User: The target is a DUF924 domain-containing protein from Alphaproteobacteria: MDEQISAVLDFWFDGVVEGEMRPEWWEQSDEFDAQIRGQFGETHKRAAAGELDDWTETAEGALALVIVLDQFSRNLNRGSAAAFANDPKALSIAEMAIGKGWDQQFPEPNKVFFYLPHEHSEDIEVQRRCFDLFAKTKMGTEYAEAHMKLIERFGRFPHRNKVLGRANTPEEEAYLAQPREGFEAG

The starting design is a 64-residue minibinder: MTLKEFLKEMDRKISRLILEEGVTSREAVEEVERLLAQSDEEAESIFLAIQNFKFFLFLFNQYY

Predicted starting complex, target first:
Amino acid sequence: MDEQISAVLDFWFDGVVEGEMRPEWWEQSDEFDAQIRGQFGETHKRAAAGELDDWTETAEGALALVIVLDQFSRNLNRGSAAAFANDPKALSIAEMAIGKGWDQQFPEPNKVFFYLPHEHSEDIEVQRRCFDLFAKTKMGTEYAEAHMKLIERFGRFPHRNKVLGRANTPEEEAYLAQPREGFEAG
Amino acid sequence: MTLKEFLKEMDRKISRLILEEGVTSREAVEEVERLLAQSDEEAESIFLAIQNFKFFLFLFNQYY
Repeated sequence: MDEQISAVLDFWFDGVVEGEMRPEWWEQSDEFDAQIRGQFGETHKRAAAGELDDWTETAEGALALVIVLDQFSRNLNRGSAAAFANDPKALSIAEMAIGKGWDQQFPEPNKVFFYLPHEHSEDIEVQRRCFDLFAKTKMGTEYAEAHMKLIERFGRFPHRNKVLGRANTPEEEAYLAQPREGFEAG
Repeated sequence: MTLKEFLKEMDRKISRLILEEGVTSREAVEEVERLLAQSDEEAESIFLAIQNFKFFLFLFNQYY
């Protein structure tokens, strides 16, 4: 296995026990983001430029590249449209890997990172596939359903409009004006 | 209240507290852990509920 692929996976899953969420994933921290920038900033740049596409030749390489494009983009670009820029490529790789059954080679929560690009998509058909994927996990479908319902209702994630420079529709304005509760409020 | 209903209430309450009152994700997890430790639920069910709440926070933070 390529040492860079192992470095990404060892870093992202450091200390992870099957079935457990890693604190650094649900807790935003400048220190963790700085570690990613220092250790994988060049890796991210190369991945975004298409220079690491041969990582998709293995299940491990595909998972690592999806994490670099989908997750590291967010760690490196918080509050910026750049956080989402690599989502289409991450999704393409994830769909290829899932189609080969490569996601099934990994335990939870590791396999879930093949599914996050689907959850991040503003395409309703991709959201329907996301729902089906999560139905087979211990996480269940509740959050996948919440994402899918937003896409069914608005065709996009209204909370991204400001960062992406998209004008709210009147329906989105009314939705965003409601008290923020649960995932949909965020 | 069922465990599922409890998690929905915590998802709702905590998203508002994080956005409006500056509660950190760590503080939110610690409170959920404390409340679930007082319940009569099975230990495995409590563990999964805590992981599900952490997954909620993970996804919540992906959309800001």

Where do they meet?

Model: The binder's third helix lies against target residues including Met21, Trp26, Leu116 and Tyr143. Its first helix runs beside the target's Arg180 to Gly182 loop, and its second reaches the target's Trp26 and Glu27. All structures and binding effects here are computed, not measured.

User: The binder's Ser15 touches the target's Gly182 and hydrogen-bonds to its backbone. Is the S15L candidate a better binder than the starting design?

Model: No, it is predicted to be poorer. Leucine makes no lasting target contact, and the binder's Phe56 also loses Gly182. A small hydroxyl probably suits this close approach to the loop better.

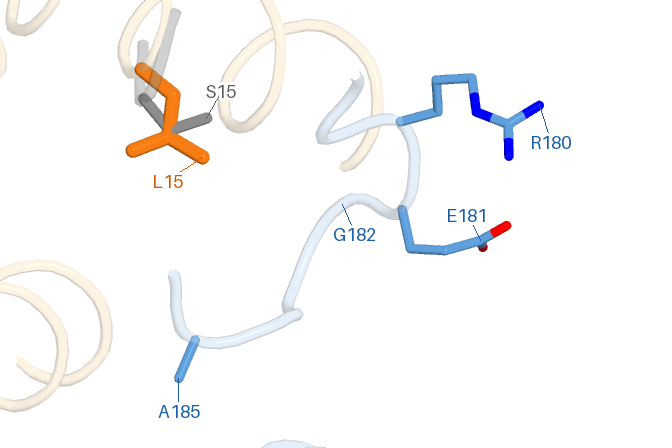
S15L beside the target's Arg180, Glu181 and Gly182, with the old side chain gray, the new one orange and target residues blue. The close-ups each come from a single predicted structure, whose polar contacts are dashed; the text goes by what most predictions agree on, which may be fewer bonds.

User: Leu57, in the binder's third helix, rests against the target's Trp26. Does L57R hurt or help?

Model: It hurts badly in the prediction, leaving no reliable bound arrangement. The tryptophan ring likely favors a compact nonpolar neighbor over a long, charged one.

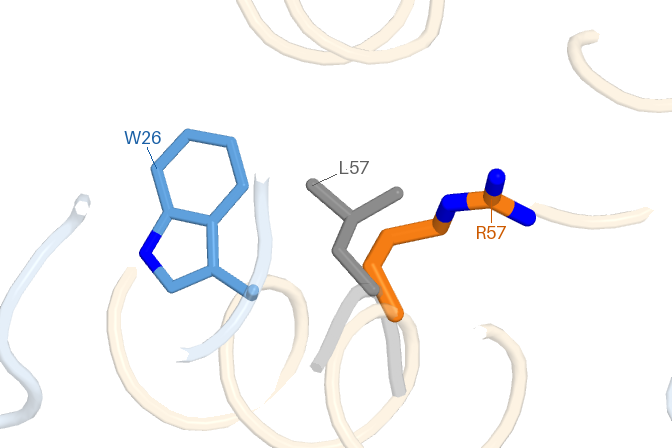
L57R beside the target's Trp26.

User: Phe47, in the same helix, lies against the target's Gly19 and Glu20. What does F47L do to binding?

Model: It sharply weakens predicted binding, and the binder's placement becomes uncertain. Leucine is still hydrophobic, but may lack the broad, flat face needed to cover this loop.

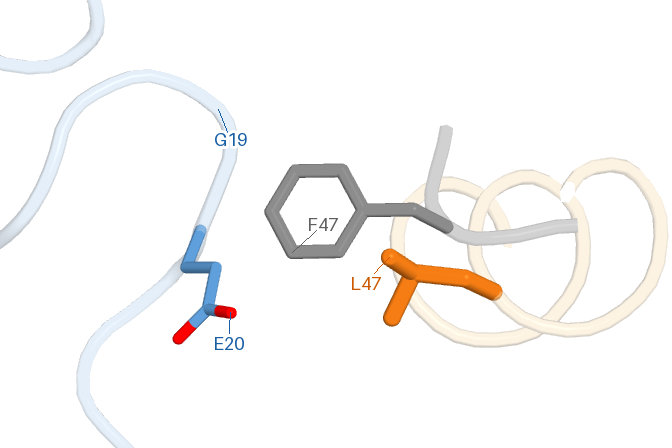
F47L near the target's Gly19 and Glu20.

User: The binder's Lys54 touches the target's Met21 and Trp26. What would you expect from K54I?

Model: Expect much weaker binding, with no dependable model of the complex. Lysine's long, flexible carbon chain can lie along such nonpolar groups, a fit that short, branched isoleucine probably cannot reproduce.

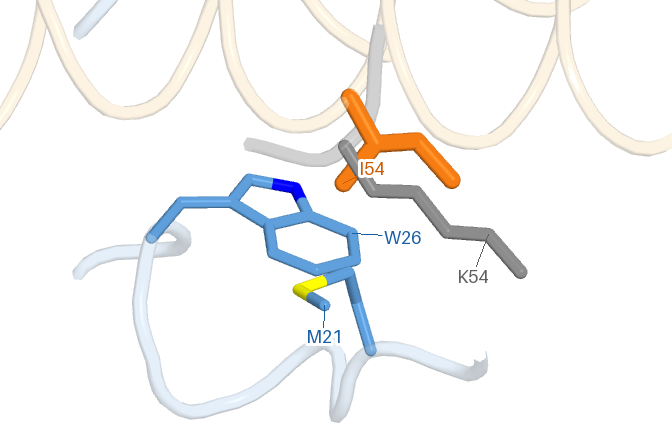
K54I beside the target's Met21 and Trp26.

User: Arg12, in the binder's first helix, forms a salt bridge with the target's Glu181. Is the R12H candidate better?

Model: No, it is modelled as a poorer binder. Histidine touches the target's Glu181 and Gly182 and hydrogen-bonds to the Glu181 backbone, but the salt bridge goes, as does the binder's Phe56 contact with Gly182. A shorter, mostly neutral side chain seems less suited to this acidic spot.

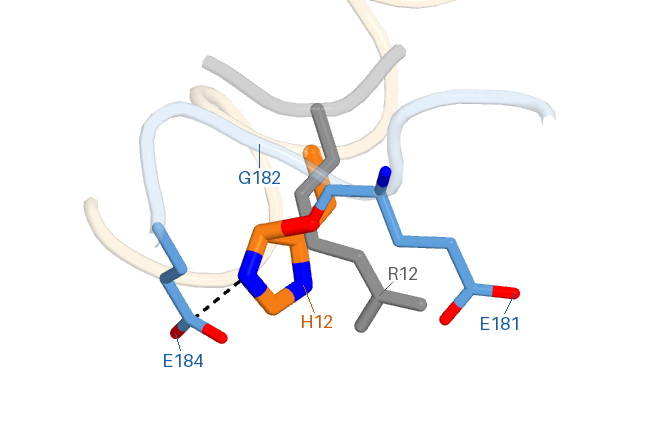
R12H near the target's Glu181, Gly182 and Glu184.

User: The binder's Phe55 nestles among the target's Met21, Val112, Leu116, Phe134, Met139 and Tyr143. Does F55A hurt or help?

Model: It is predicted to hurt severely, and no convincing complex emerges. Alanine would leave this hydrophobic pocket largely empty, presumably removing an anchor.

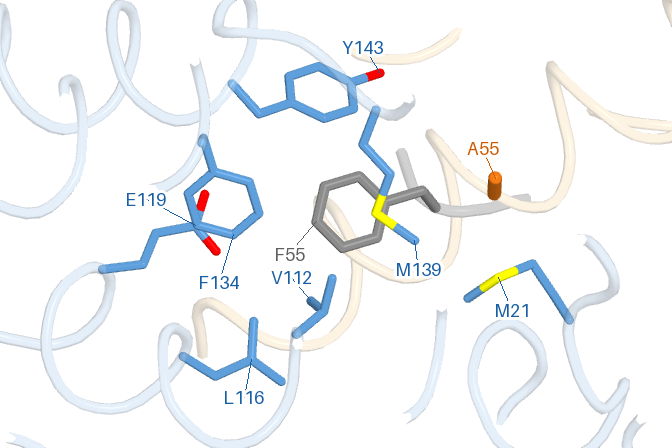
F55A among the target's Met21, Val112, Leu116, Phe134, Met139 and Tyr143.

User: Tyr63, at the end of the binder's third helix, contacts the target's Phe157 and Phe183. What does Y63E do?

Model: It strengthens predicted binding, and this candidate becomes the current lead. Glutamate forms a salt bridge with the target's Arg160, while the binder's Asn52 gains contacts with the target's Met139, Gly140 and Tyr143. Pairing with the arginine apparently outweighs the lost aromatic contacts.

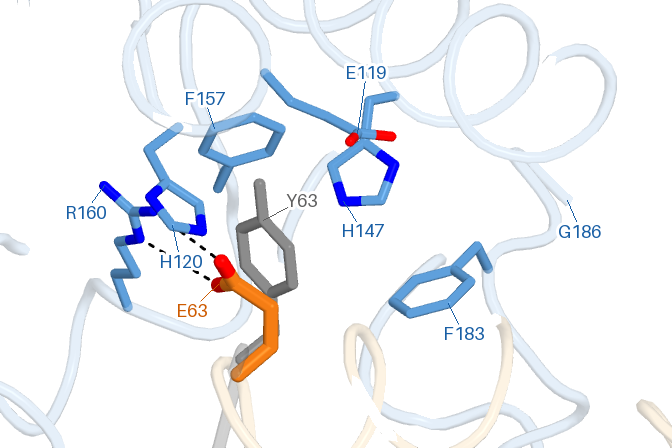
Y63E near the target's Phe157, Arg160 and Phe183.

User: With the binder's Glu63 now paired with the target's Arg160, what would you expect from E63L?

Model: Expect far weaker binding, so glutamate stays. Leucine touches the target's Phe157, His159 and Phe183 but cannot form the salt bridge. Hydrogen bonds from the binder's Ser15 to the target's Arg180 and from its Asn52 to the target's Gly140 also disappear. Charge seems more valuable here than nonpolar contact.

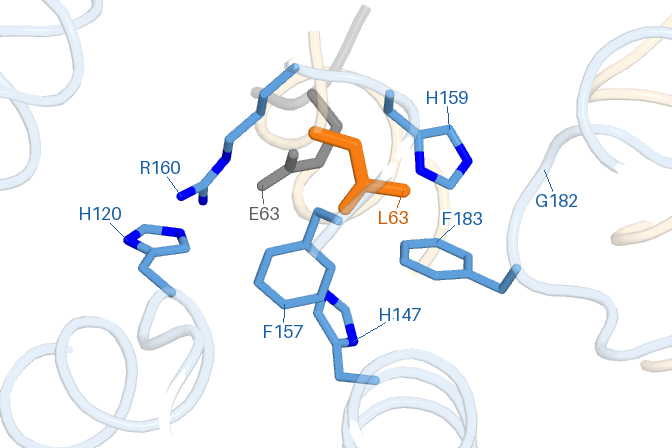
E63L near the target's Phe157, His159, Arg160 and Phe183.

User: Glu41 sits in a binder loop without any persistent target contact. Is the E41Y candidate better than the current lead?

Model: Yes, it is predicted to bind better and takes over, keeping Glu63. Tyrosine does not engage the target either, and the binder's Asn61 loses its contacts with the target's Gln28. The contacts do not explain the gain.

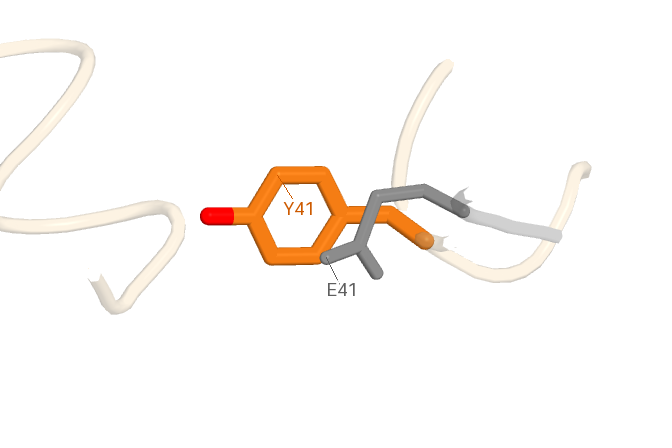
E41Y, with no target residue close enough to draw.

User: The binder's Arg12 now forms salt bridges with the target's Glu181 and Glu184, and its Phe56 touches the target's Tyr143, Gly182 and Phe183. Does R12K+F56Y hurt or help?

Model: The pair hurts predicted binding. Lys12 touches Glu181 without either salt bridge, Tyr56 keeps the same neighbors, and the binder's Phe60 loses the target's Arg180. The missing bridges are a plausible cause, but the mutations' effects cannot be separated.

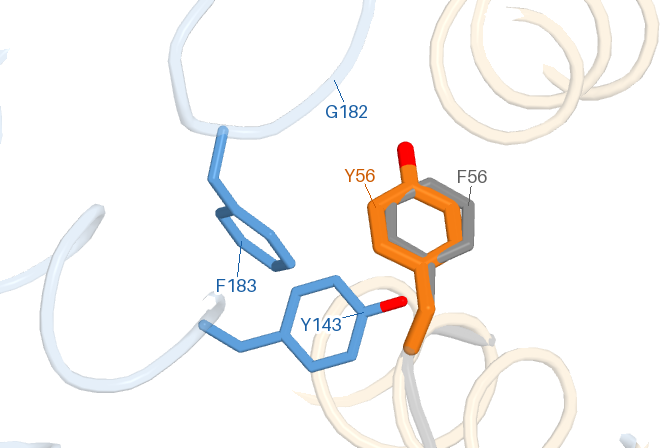
F56Y beside the target's Tyr143, Gly182 and Phe183.

User: Leu3, early in the binder's first helix, stays off the target. What does L3I do?

Model: Nothing notable; predicted binding holds steady, and the current lead keeps leucine. Isoleucine also stays off the target, so this conservative swap likely matters little.

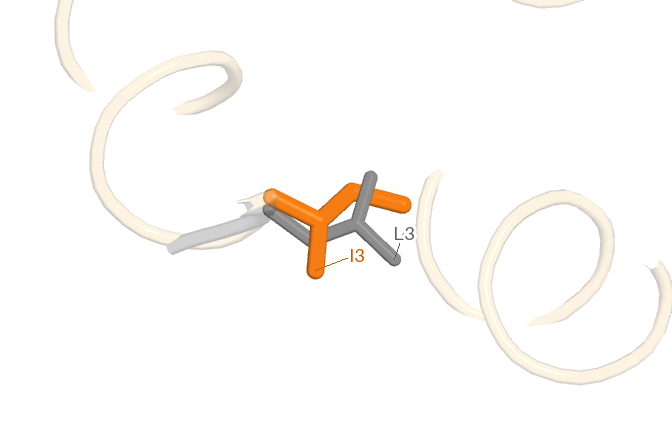
L3I, with no target residue close enough to draw.

User: The binder's Asn52 touches the target's Met139 and hydrogen-bonds to the Gly140 backbone, while its own backbone bonds to the target's Tyr143. What would you expect from N52D?

Model: Expect roughly unchanged binding, so asparagine stays. Aspartate keeps the Gly140 bond but loses the other contacts and sits near the target's similarly charged Glu142. The binder's Asn61 regains the target's Gln28. Keeping a small polar group by Gly140 may be enough.

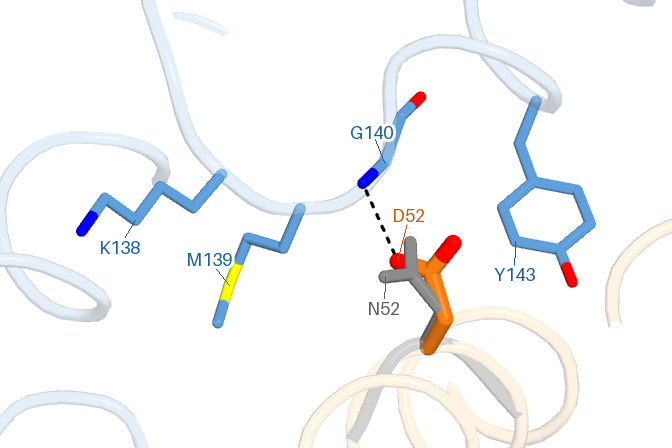
N52D near the target's Met139, Gly140 and Tyr143.

User: In the current lead, Ser15 hydrogen-bonds to the target backbone at Arg180 and Gly182. Is the S15W candidate better?

Model: No, the prediction is poorer. Tryptophan lies against the target's Arg180 to Gly182 but loses those bonds. The binder's Asp11, Arg12 and Leu19 also shed contacts, suggesting that the bulk disturbs the seating of the first helix.

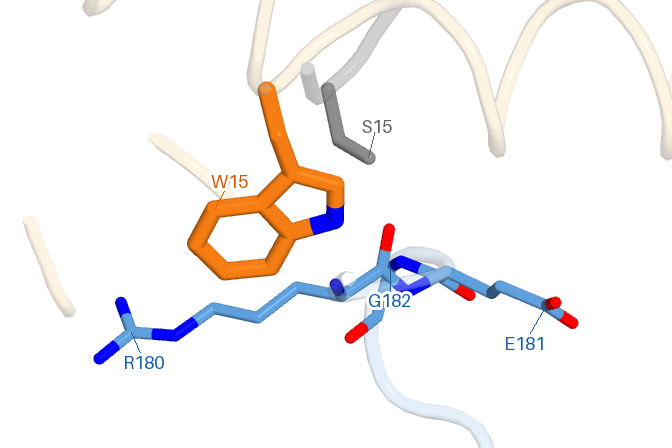
S15W against the target's Arg180, Glu181 and Gly182.

User: Leu48, in the binder's third helix, leans on the target's Lys138. Does L48K hurt or help?

Model: It hurts modelled binding. The new lysine makes no stable target contact, and the binder's Asn52 loses the target's Met139 and Gly140. Leucine can cover the carbon chain of Lys138, whereas another positive charge is probably repelled.

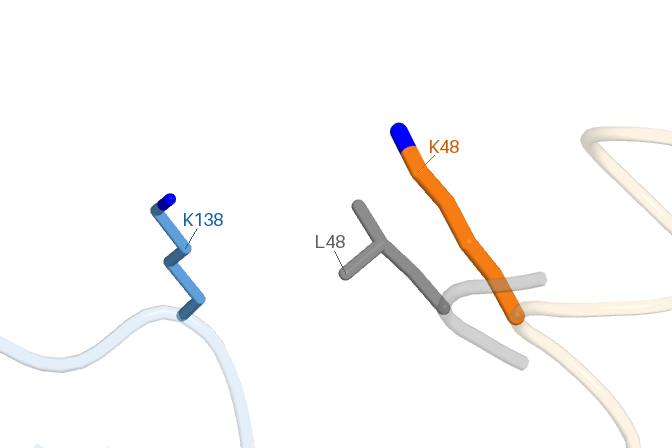
L48K near the target's Lys138.

User: Back at the binder's Ser15, with its bonds to the target's loop backbone, what does S15E do?

Model: It weakens predicted binding. Glutamate gains a salt bridge with the target's Arg180, but the backbone bonds go, and the binder's Arg12, Leu19 and Phe56 lose contacts with that loop. Leucine, tryptophan and glutamate are all larger than serine, which points to limited room for replacing its bonds.

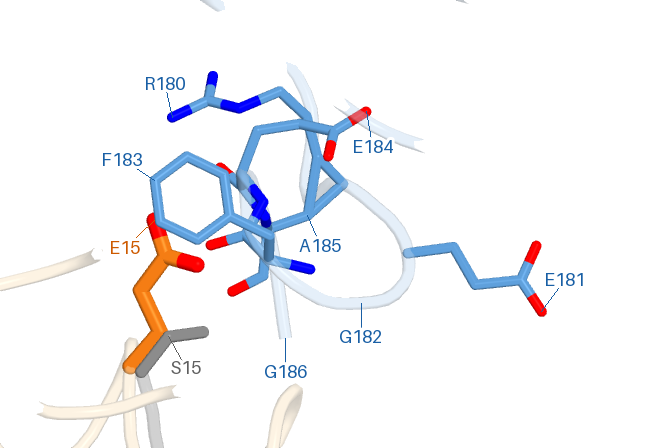
S15E beside the target's loop from Arg180 to Gly186.

User: What would you expect from N52L, at the binder asparagine that touches the target's Met139, Gly140 and Tyr143?

Model: Expect weaker binding. Leucine keeps only Met139. The binder's Asn61 regains the target's Gln28, but its Arg12, Arg26 and Phe55 each lose contacts. Since aspartate is tolerated and retains the Gly140 hydrogen bond, that bond probably matters.

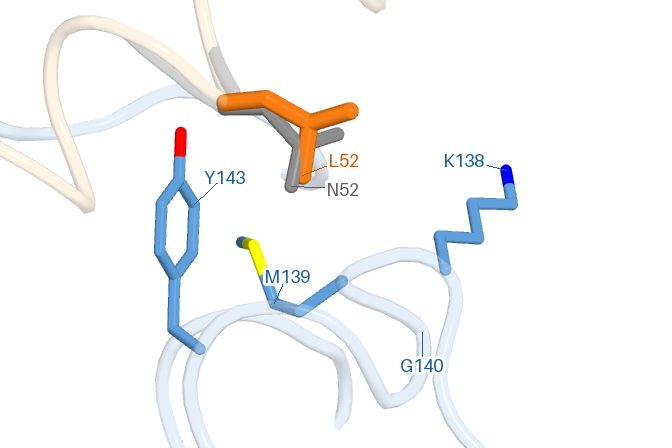
N52L near the target's Met139, Gly140 and Tyr143.

User: The binder's Phe56 touches the target's Tyr143, Gly182 and Phe183. Its Glu63 now touches the target's Phe183, hydrogen-bonds to His159 and pairs with Arg160. Is F56R+E63D better than the current lead?

Model: No, it is computed to bind less well. Arg56 keeps only Tyr143, and Asp63 merely touches His159. The binder's Asn52 gains a bond to the target's Lys138 backbone, but its Asp11 and Arg12 lose interactions. Aspartate may be too short to reach Arg160, and arginine may fit the aromatic patch poorly, though neither can be blamed alone.

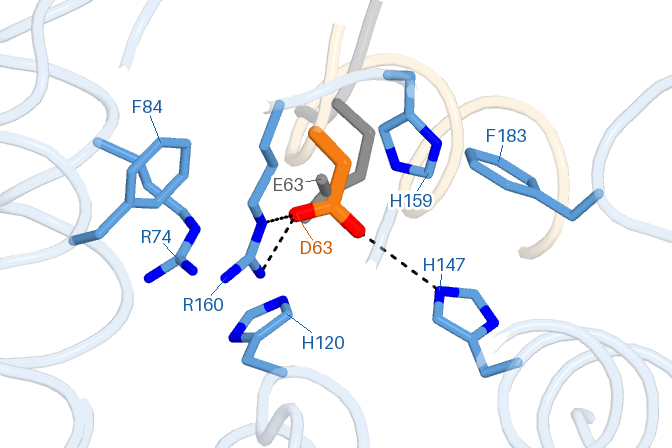
E63D near the target's His159, Arg160 and Phe183.

User: Glu9 and Ile14, in the binder's first helix, have no regular contact with the target. Does E9R+I14F hurt or help?

Model: It helps in the prediction, and this candidate becomes the current lead. Neither new residue engages the target, so direct contacts offer no explanation. An effect on the binder's own structure is possible, but neither mutation can be credited separately.

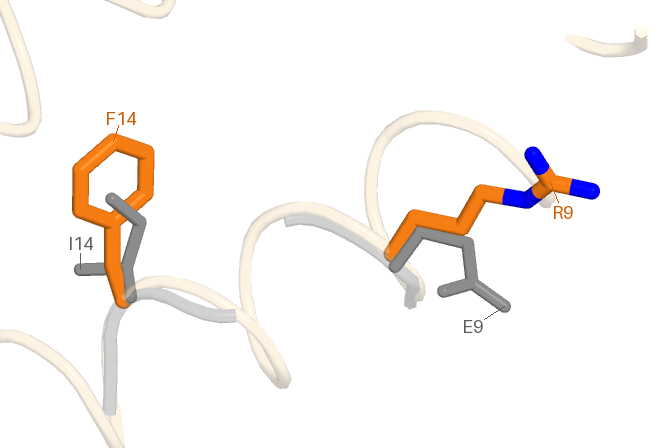
E9R+I14F, with no target residue close enough to draw.

User: Which design comes out best overall?

Model: The one carrying E9R+I14F+E41Y+Y63E, predicted to bind far better than the start, with a confidently modelled interface: MTLKEFLKRMDRKFSRLILEEGVTSREAVEEVERLLAQSDYEAESIFLAIQNFKFFLFLFNQEY

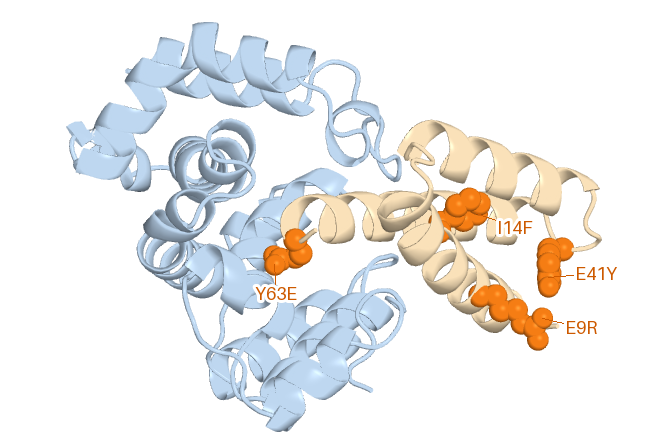
The whole final complex, with the target pale blue, the binder pale orange and side chains that differ from the start as orange spheres.

User: What does this target want from a binder?

Model: The predictions favor a largely hydrophobic third helix. Binder position 55 wants a large nonpolar side chain in the pocket by the target's Met21, Val112 and Phe134. Phenylalanine suits position 47, while leucine at 57 and lysine at 54 suit the target's Trp26. The binder's Phe58 also makes broad contact, though no candidate tests it.

Around that core, they favor glutamate at binder position 63 for the target's Arg160, arginine at 12 for its Glu181 and Glu184, serine at 15 for its loop backbone, and asparagine or aspartate at 52 for its Gly140. Tyr41 and the Arg9 and Phe14 pair in the binder are favored too, for reasons the contacts leave open.

The predictions argue against shrinking binder residues 47 or 55, isoleucine at 54, larger side chains at 15, positive charge at 48 or 57, and trading the polar groups at 52 or 63 for leucine.